The target was a bacterial DsrE family protein: MSSKTALIITSDPSAPGEEAIGRAFNALAATLELDRAGDDVLVQFQGTGTRWPGVLNDPTHPLNGLFEAVRHTIKGASCGCAAQFGATETVQACGLPLLAENPVPGTTGLAGLKSLIDAGYTPVVY

The starting design was an 87-residue minibinder: GLKEAYEKVEKKFKKAYKTADPDVYELARIKGRGKNLFERSGDEEDVEEALKKQEELIKKAKNPEILKELYKLVVEYYKKLIEEAKQ

In silico complex, binder last:
Amino acid sequence: MSSKTALIITSDPSAPGEEAIGRAFNALAATLELDRAGDDVLVQFQGTGTRWPGVLNDPTHPLNGLFEAVRHTIKGASCGCAAQFGATETVQACGLPLLAENPVPGTTGLAGLKSLIDAGYTPVVY
Amino acid sequence: GLKEAYEKVEKKFKKAYKTADPDVYELARIKGRGKNLFERSGDEEDVEEALKKQEELIKKAKNPEILKELYKLVVEYYKKLIEEAKQ
């Protein structure tokens, strides 16, 4: 029996210390584990986590190889979050979709939680 | 062979990701899951089901032309995957 898991990465790569990179690493590692098992897994970037695609897409970044290994699992990045945190252009440069399923007033739309739940995914936040 | 088919499909997806089309990513997820399930089960039904889901995605897609191109390569890739498993 396979599971359906959505990993939502929210940590801020610009934050000082090791917590944000540790959370991003563990999210990508869990994604790889679930994907290799044949489970239905997806990744999305939300909040300050929308800053991760630009960082991870750099071939010199230590997590780049892991990012590329799970790239096919990425659903996209929250549109309004990317705009708020200055990440729109870097997300687009990575070729990732901007998600706007939740039409929050005052934003260009956010990635939706309800759409994940309705599709049967268990959301896990990093 | 299988390696050559894999490299062709991956090269085409890599180019297609640049369009930032969510359907391209959805197709990539379905393709990867079908391959992984088949490699664990040996059951051709897993790749057949993945192909059906890809066809359903293409029917409702805003920009089906790139997805159809990718699909043709996925079909060839899955055929080689099955052939290799039978040896």

The site spanned target residues D35 to L42, a helical stretch at R71 to T73, the G95 to P97 loop, and S2. The binder met it mainly with helix 2, helped by Y17 on helix 1 and A20 in the connecting loop. All structures and effects on binding described here were computed, not measured, and may be mistaken. Each mutant was compared with the reference, meaning the best design up to that point, initially the starting sequence.

R29K/L37H was inferior by the score. In the reference, binder R29 lay against target L42 and T73, and binder L37 covered target G38. Lysine kept the charge but lacked arginine's flat guanidinium group, while histidine put a polar ring where leucine had met exposed backbone. The mutant could not be placed reliably on the target, so its new contacts were unknown.

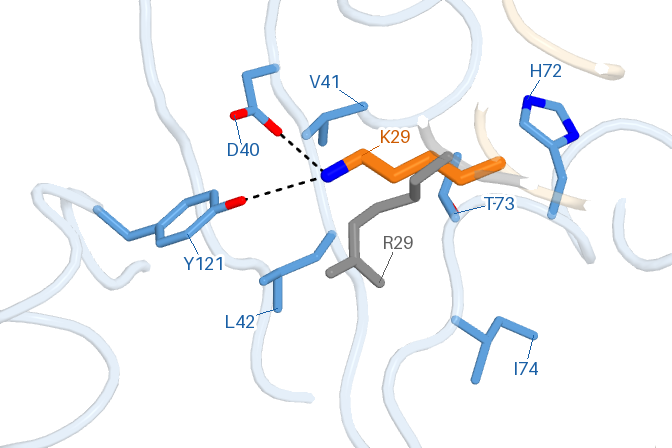
Binder mutation R29K, with the old side chain in gray, the new one in orange, and target residues including L42, H72 and T73 in blue. The close-ups each come from a single predicted structure, whose polar contacts are dashed; a bond that most other predictions lack is treated as absent in the text.

Y17F/A28Y also proved inferior to the reference. Binder Y17 had rested on target R71, and binder A28 on target H72. Phenylalanine removed only a hydroxyl, whereas tyrosine at 28 added a whole ring at an existing contact. Crowding was a plausible cause, though there was no dependable model of the complex to confirm it.

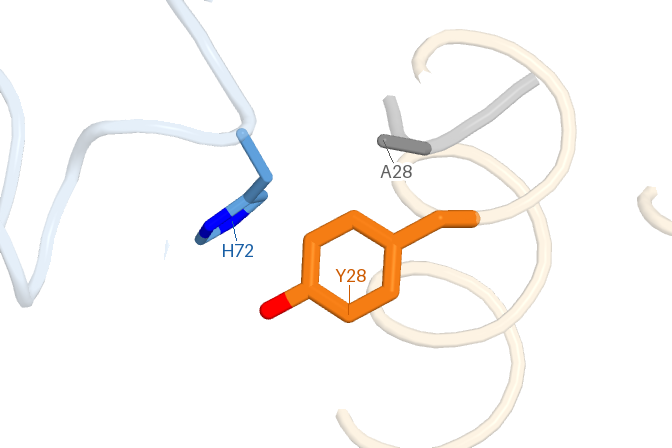
Binder mutation A28Y, overlaid on the reference pose beside target H72.

The score rated R29K/R40E inferior. The lysine again altered the contact with target L42 and T73, and glutamate reversed the charge of binder R40, which had leaned on target A37. That alanine ends a helix, where free backbone carbonyls tend to suit a positive neighbour, so an acid may have been unwelcome. The mutant's placement was uncertain.

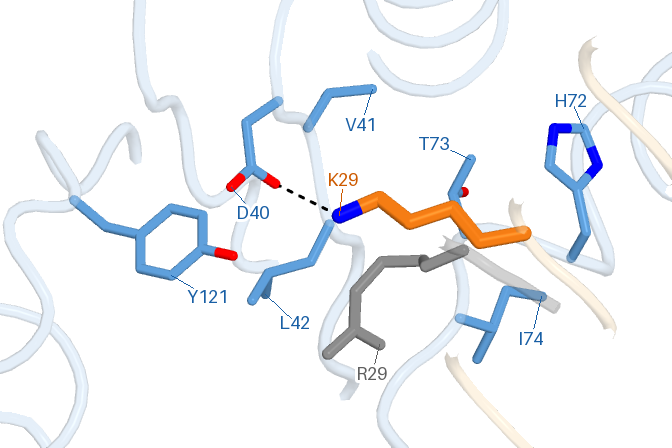
Binder mutation R29K among target D40, L42, H72 and T73.

Y25T/L37E came out inferior by the score. Binder Y25 had touched target R71, G95, L96 and P97 and hydrogen-bonded to the G95 backbone. Threonine was probably too short to bridge those segments, and it is a poorer helix former. Glutamate at binder position 37 also brought a charge toward target G38, next to two aspartates. No trustworthy bound arrangement emerged.

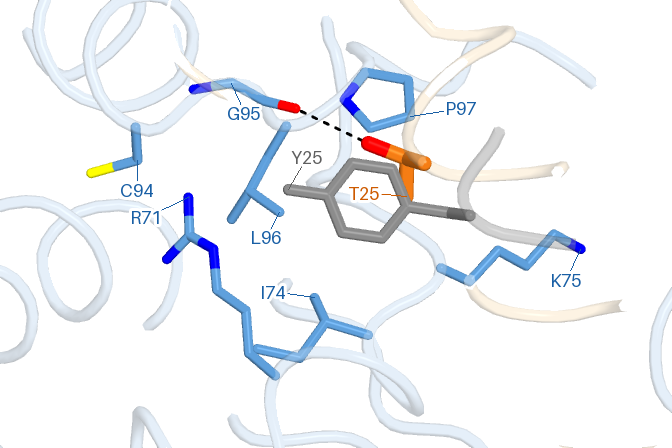
Binder mutation Y25T with target R71, G95, L96 and P97.

With Y17Q/A28L, the result was inferior to the reference. Glutamine withdrew the aromatic face that had met target R71, and leucine demanded more room than alanine beside target H72. Aromatic rings pair well with arginine, so either change could have hurt, but the complex was too uncertain to show how.

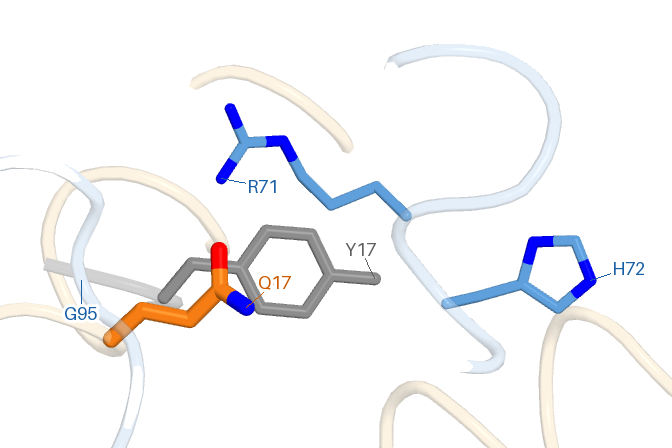
Binder mutation Y17Q near target R71, H72 and G95.

Y17S/R40F was likewise inferior by the score. Serine offered target R71 much less surface than tyrosine had, and phenylalanine replaced the flexible, charged arginine beside target A37 with a rigid ring unable to donate ordinary hydrogen bonds. Both ends of the interface may have suffered, although the new contacts could not be established.

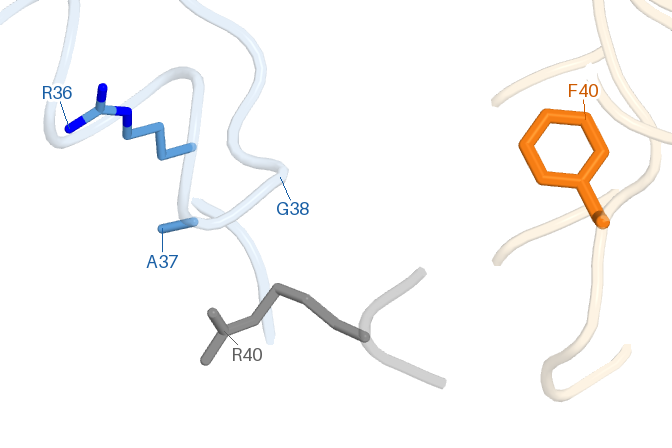
Binder mutation R40F, overlaid on the reference pose near target R36, A37 and G38.

Y17F/R40K gave an inferior score. Both mutations were conservative, keeping a ring for target R71 and a positive charge for target A37, yet the binder found no well-defined position. This suggested that the tyrosine hydroxyl, the arginine head group or both mattered beyond general chemical class.

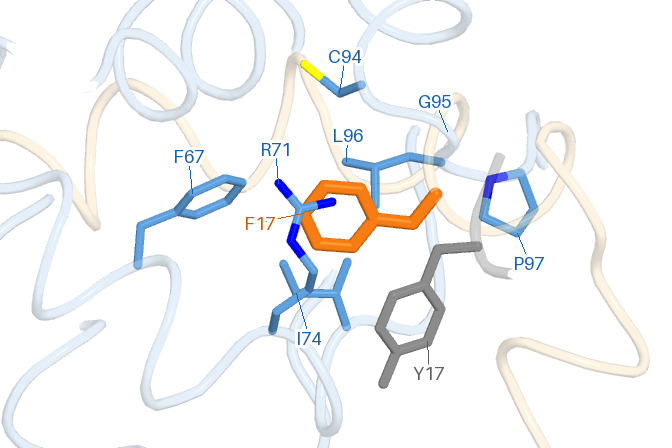
Binder mutation Y17F, set on the reference pose with target F67, R71 and C94 to P97.

By the score, R33K/R40E was inferior. Binder R33 had hydrogen-bonded to target S2 and the G38 backbone while lying against target D39 and D40. A guanidinium group can reach several acceptors across its width, which lysine may have failed to do. The charge reversal at binder position 40 could equally have been responsible, and no reliable structure separated the two.

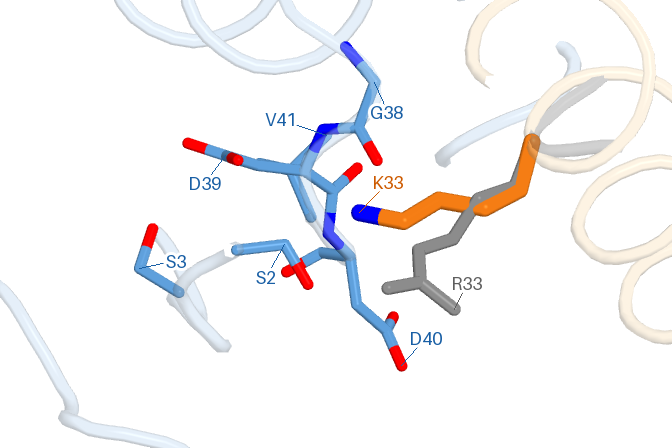
Binder mutation R33K, overlaid on the reference pose beside target S2, G38, D39 and D40.

The Y17Q/A28S mutant was inferior to the reference, and its binding mode remained unresolved. Serine is only a little larger than alanine, so crowding at target H72 was a less convincing explanation here. The loss of the ring against target R71, shared with Y17Q/A28L, could have accounted for both results, but Y17Q was not tested alone.

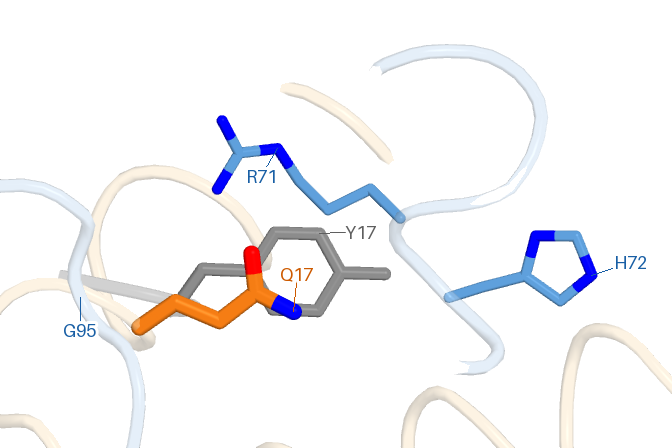
Binder mutation Y17Q shown with target R71, H72 and G95.

Y17H/D21M scored as inferior. Histidine presented a smaller, more polar ring to target R71. Binder D21, in the loop before helix 2, had only grazed target P97, but aspartates in such places often stabilize the start of a helix, a role methionine would fill poorly. Without a credible complex, this remained conjecture.

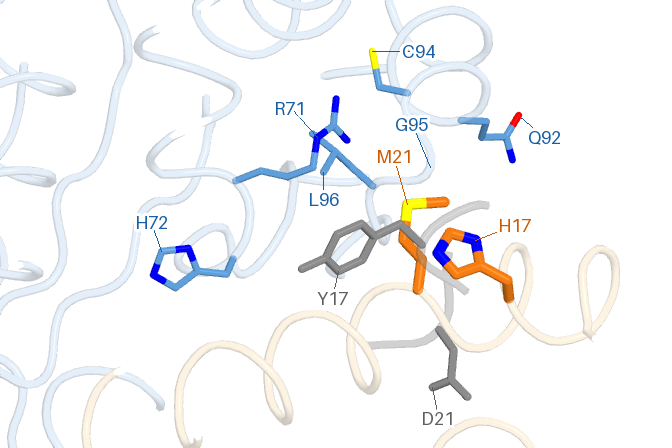
Binder mutations Y17H/D21M, laid over the reference pose near target R71, H72, G95 and L96.

A20N/R29Y was another inferior mutant by the score. Binder A20 had sat against target G95, where a small side chain allows close approach, and binder R29 had reached target L42 and T73. The larger asparagine and stiffer tyrosine may have fitted these spaces badly, though where they settled was unclear.

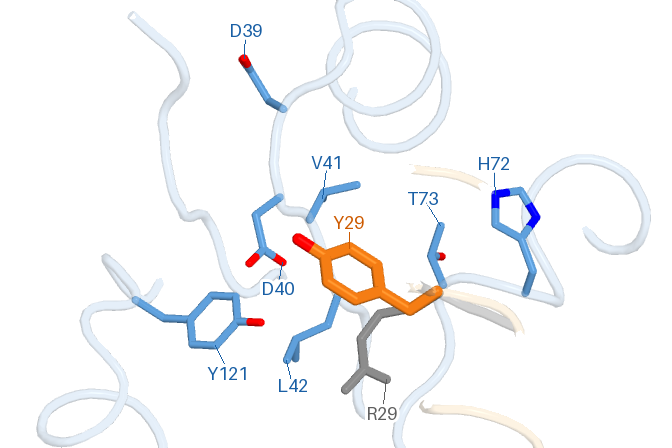
Binder mutation R29Y, overlaid on the reference pose among target D40, L42, H72 and T73.

For D21G/R33E, the score was again inferior. Glutamate could not donate the hydrogen bonds that binder R33 had made to target S2 and G38, and was probably repelled by target D39 and D40. Glycine may also have loosened the binder's loop. The prediction offered no firm placement.

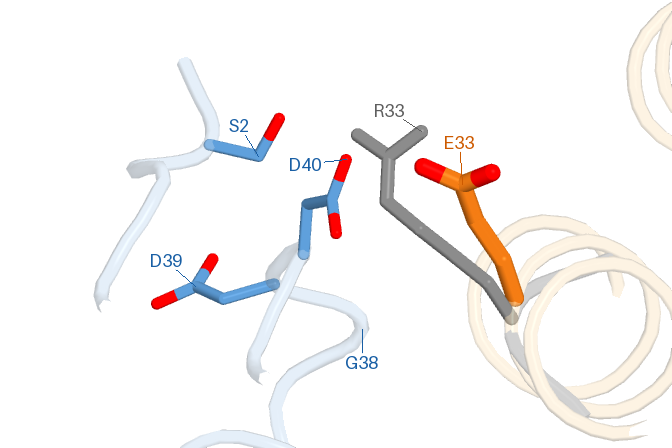
Binder mutation R33E, set on the reference pose beside target S2, G38, D39 and D40.

K18T/G32K was superior by the score and became the reference. On helix 2, binder G32 had scarcely reached target H72, whereas K32 lay against it and formed a salt bridge with target D35. On helix 1, binder T18 only brushed target G95, as K18 had. Elsewhere, binder R29 gained contact with target H72 and a hydrogen bond to its backbone, while binder N36 lost its bond to the target D35 side chain. Filling the space left by glycine with a better helix former seemed the likelier source of the gain, but the two mutations were not separated.

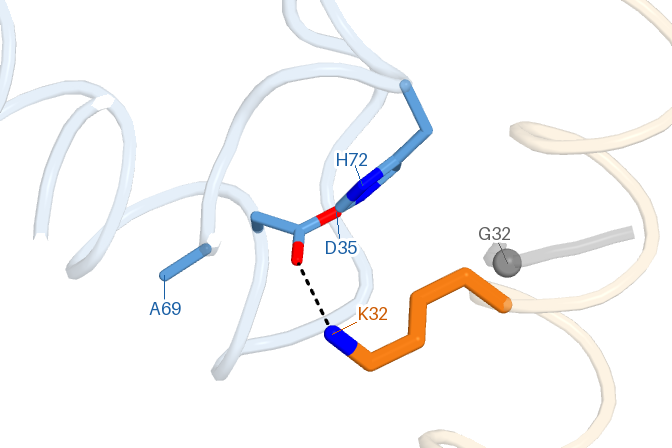
Binder mutation G32K with target D35, A69 and H72.

Added to that design, K31Y/Q54M was far superior by the score, and both mutations were carried into a new reference. Neither binder position, 31 on helix 2 or 54 on helix 3, made a persistent contact with the target before or after, and the salt bridge from binder K32 to target D35 disappeared. The contacts therefore did not explain the gain. One possibility was that the more hydrophobic pair improved packing within the binder and steadied helix 2.

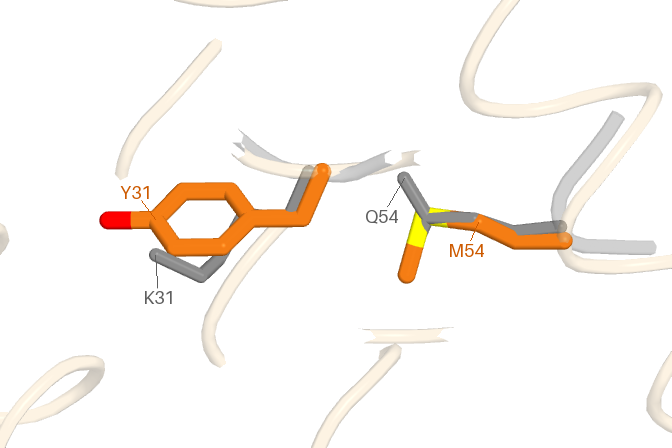
Binder mutations K31Y/Q54M, with no target residue near enough to be drawn.

Against this reference, Y25F/L37A was far inferior. Binder Y25 had contacted target R71, H72, L96 and P97 and hydrogen-bonded to the G95 backbone. Phenylalanine kept the ring but had no hydroxyl to offer, while alanine at binder position 37 left less to cover target G38. The mutant had no convincing bound position, and either loss could have been the cause.

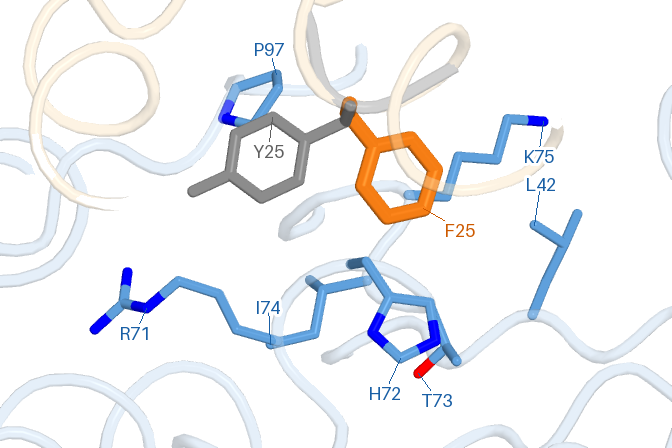
Binder mutation Y25F, overlaid on the reference pose near target R71, H72 and P97.

Y17T/Y25E was far inferior by the score. Both binder tyrosines had lain against target R71 and H72, so the mutations removed two rings from the same patch. Glutamate might in principle have paired with target R71, but no reliable complex supported that. Charge was probably a poor substitute for broad aromatic contact and a hydrogen bond to the target G95 backbone.

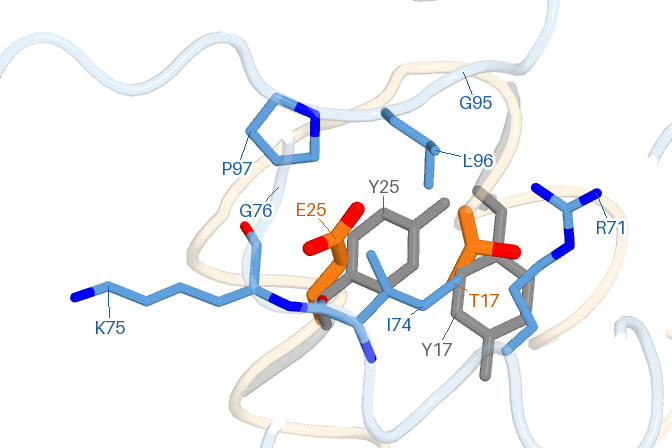
Binder mutations Y17T/Y25E, laid over the reference pose with target R71, K75, G95 and P97.

The best design overall carried K18T/K31Y/G32K/Q54M, was far superior to the start by the score, and had a confidently predicted interface: GLKEAYEKVEKKFKKAYTTADPDVYELARIYKRGKNLFERSGDEEDVEEALKKMEELIKKAKNPEILKELYKLVVEYYKKLIEEAKQ

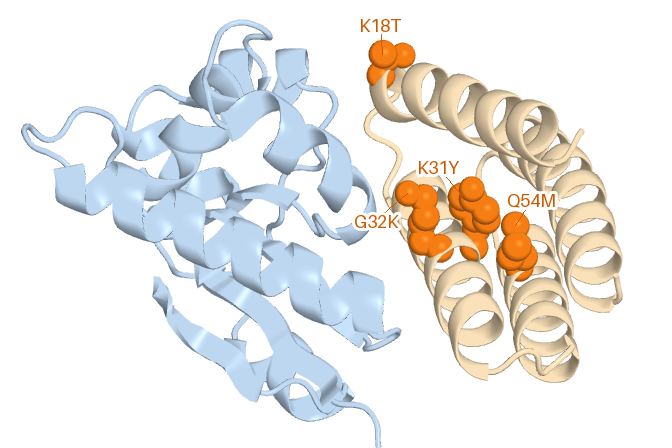
The whole final complex, with the target in pale blue, the binder in pale orange, and side chains changed from the start as orange spheres.

For this target, the predictions favored a helix combining aromatic contact at one end with hydrogen bonds to exposed target backbone along its length. Binder tyrosines 17 and 25 covered target R71 and H72, with Y25 also bonding to target G95. Compact binder residues A20, P22 and A28 fitted against the target's G95 to P97 loop and H72. Binder R29 bonded to the backbone of target H72 and I74, R33 to target S2 and G38, N36 to target D35, and R40 to target A37. Binder K32 lent a long side chain to target H72, and binder L37 a nonpolar one to target G38. Away from the interface, the predictions favored Y31 and M54 together in the binder.

They disfavored mutants that replaced the interface tyrosines or arginines, even with phenylalanine or lysine, enlarged the close-fitting alanines, or put glutamate on the binding face of helix 2. Because every mutation came with a partner, these preferences were better supported as a pattern than at any single position.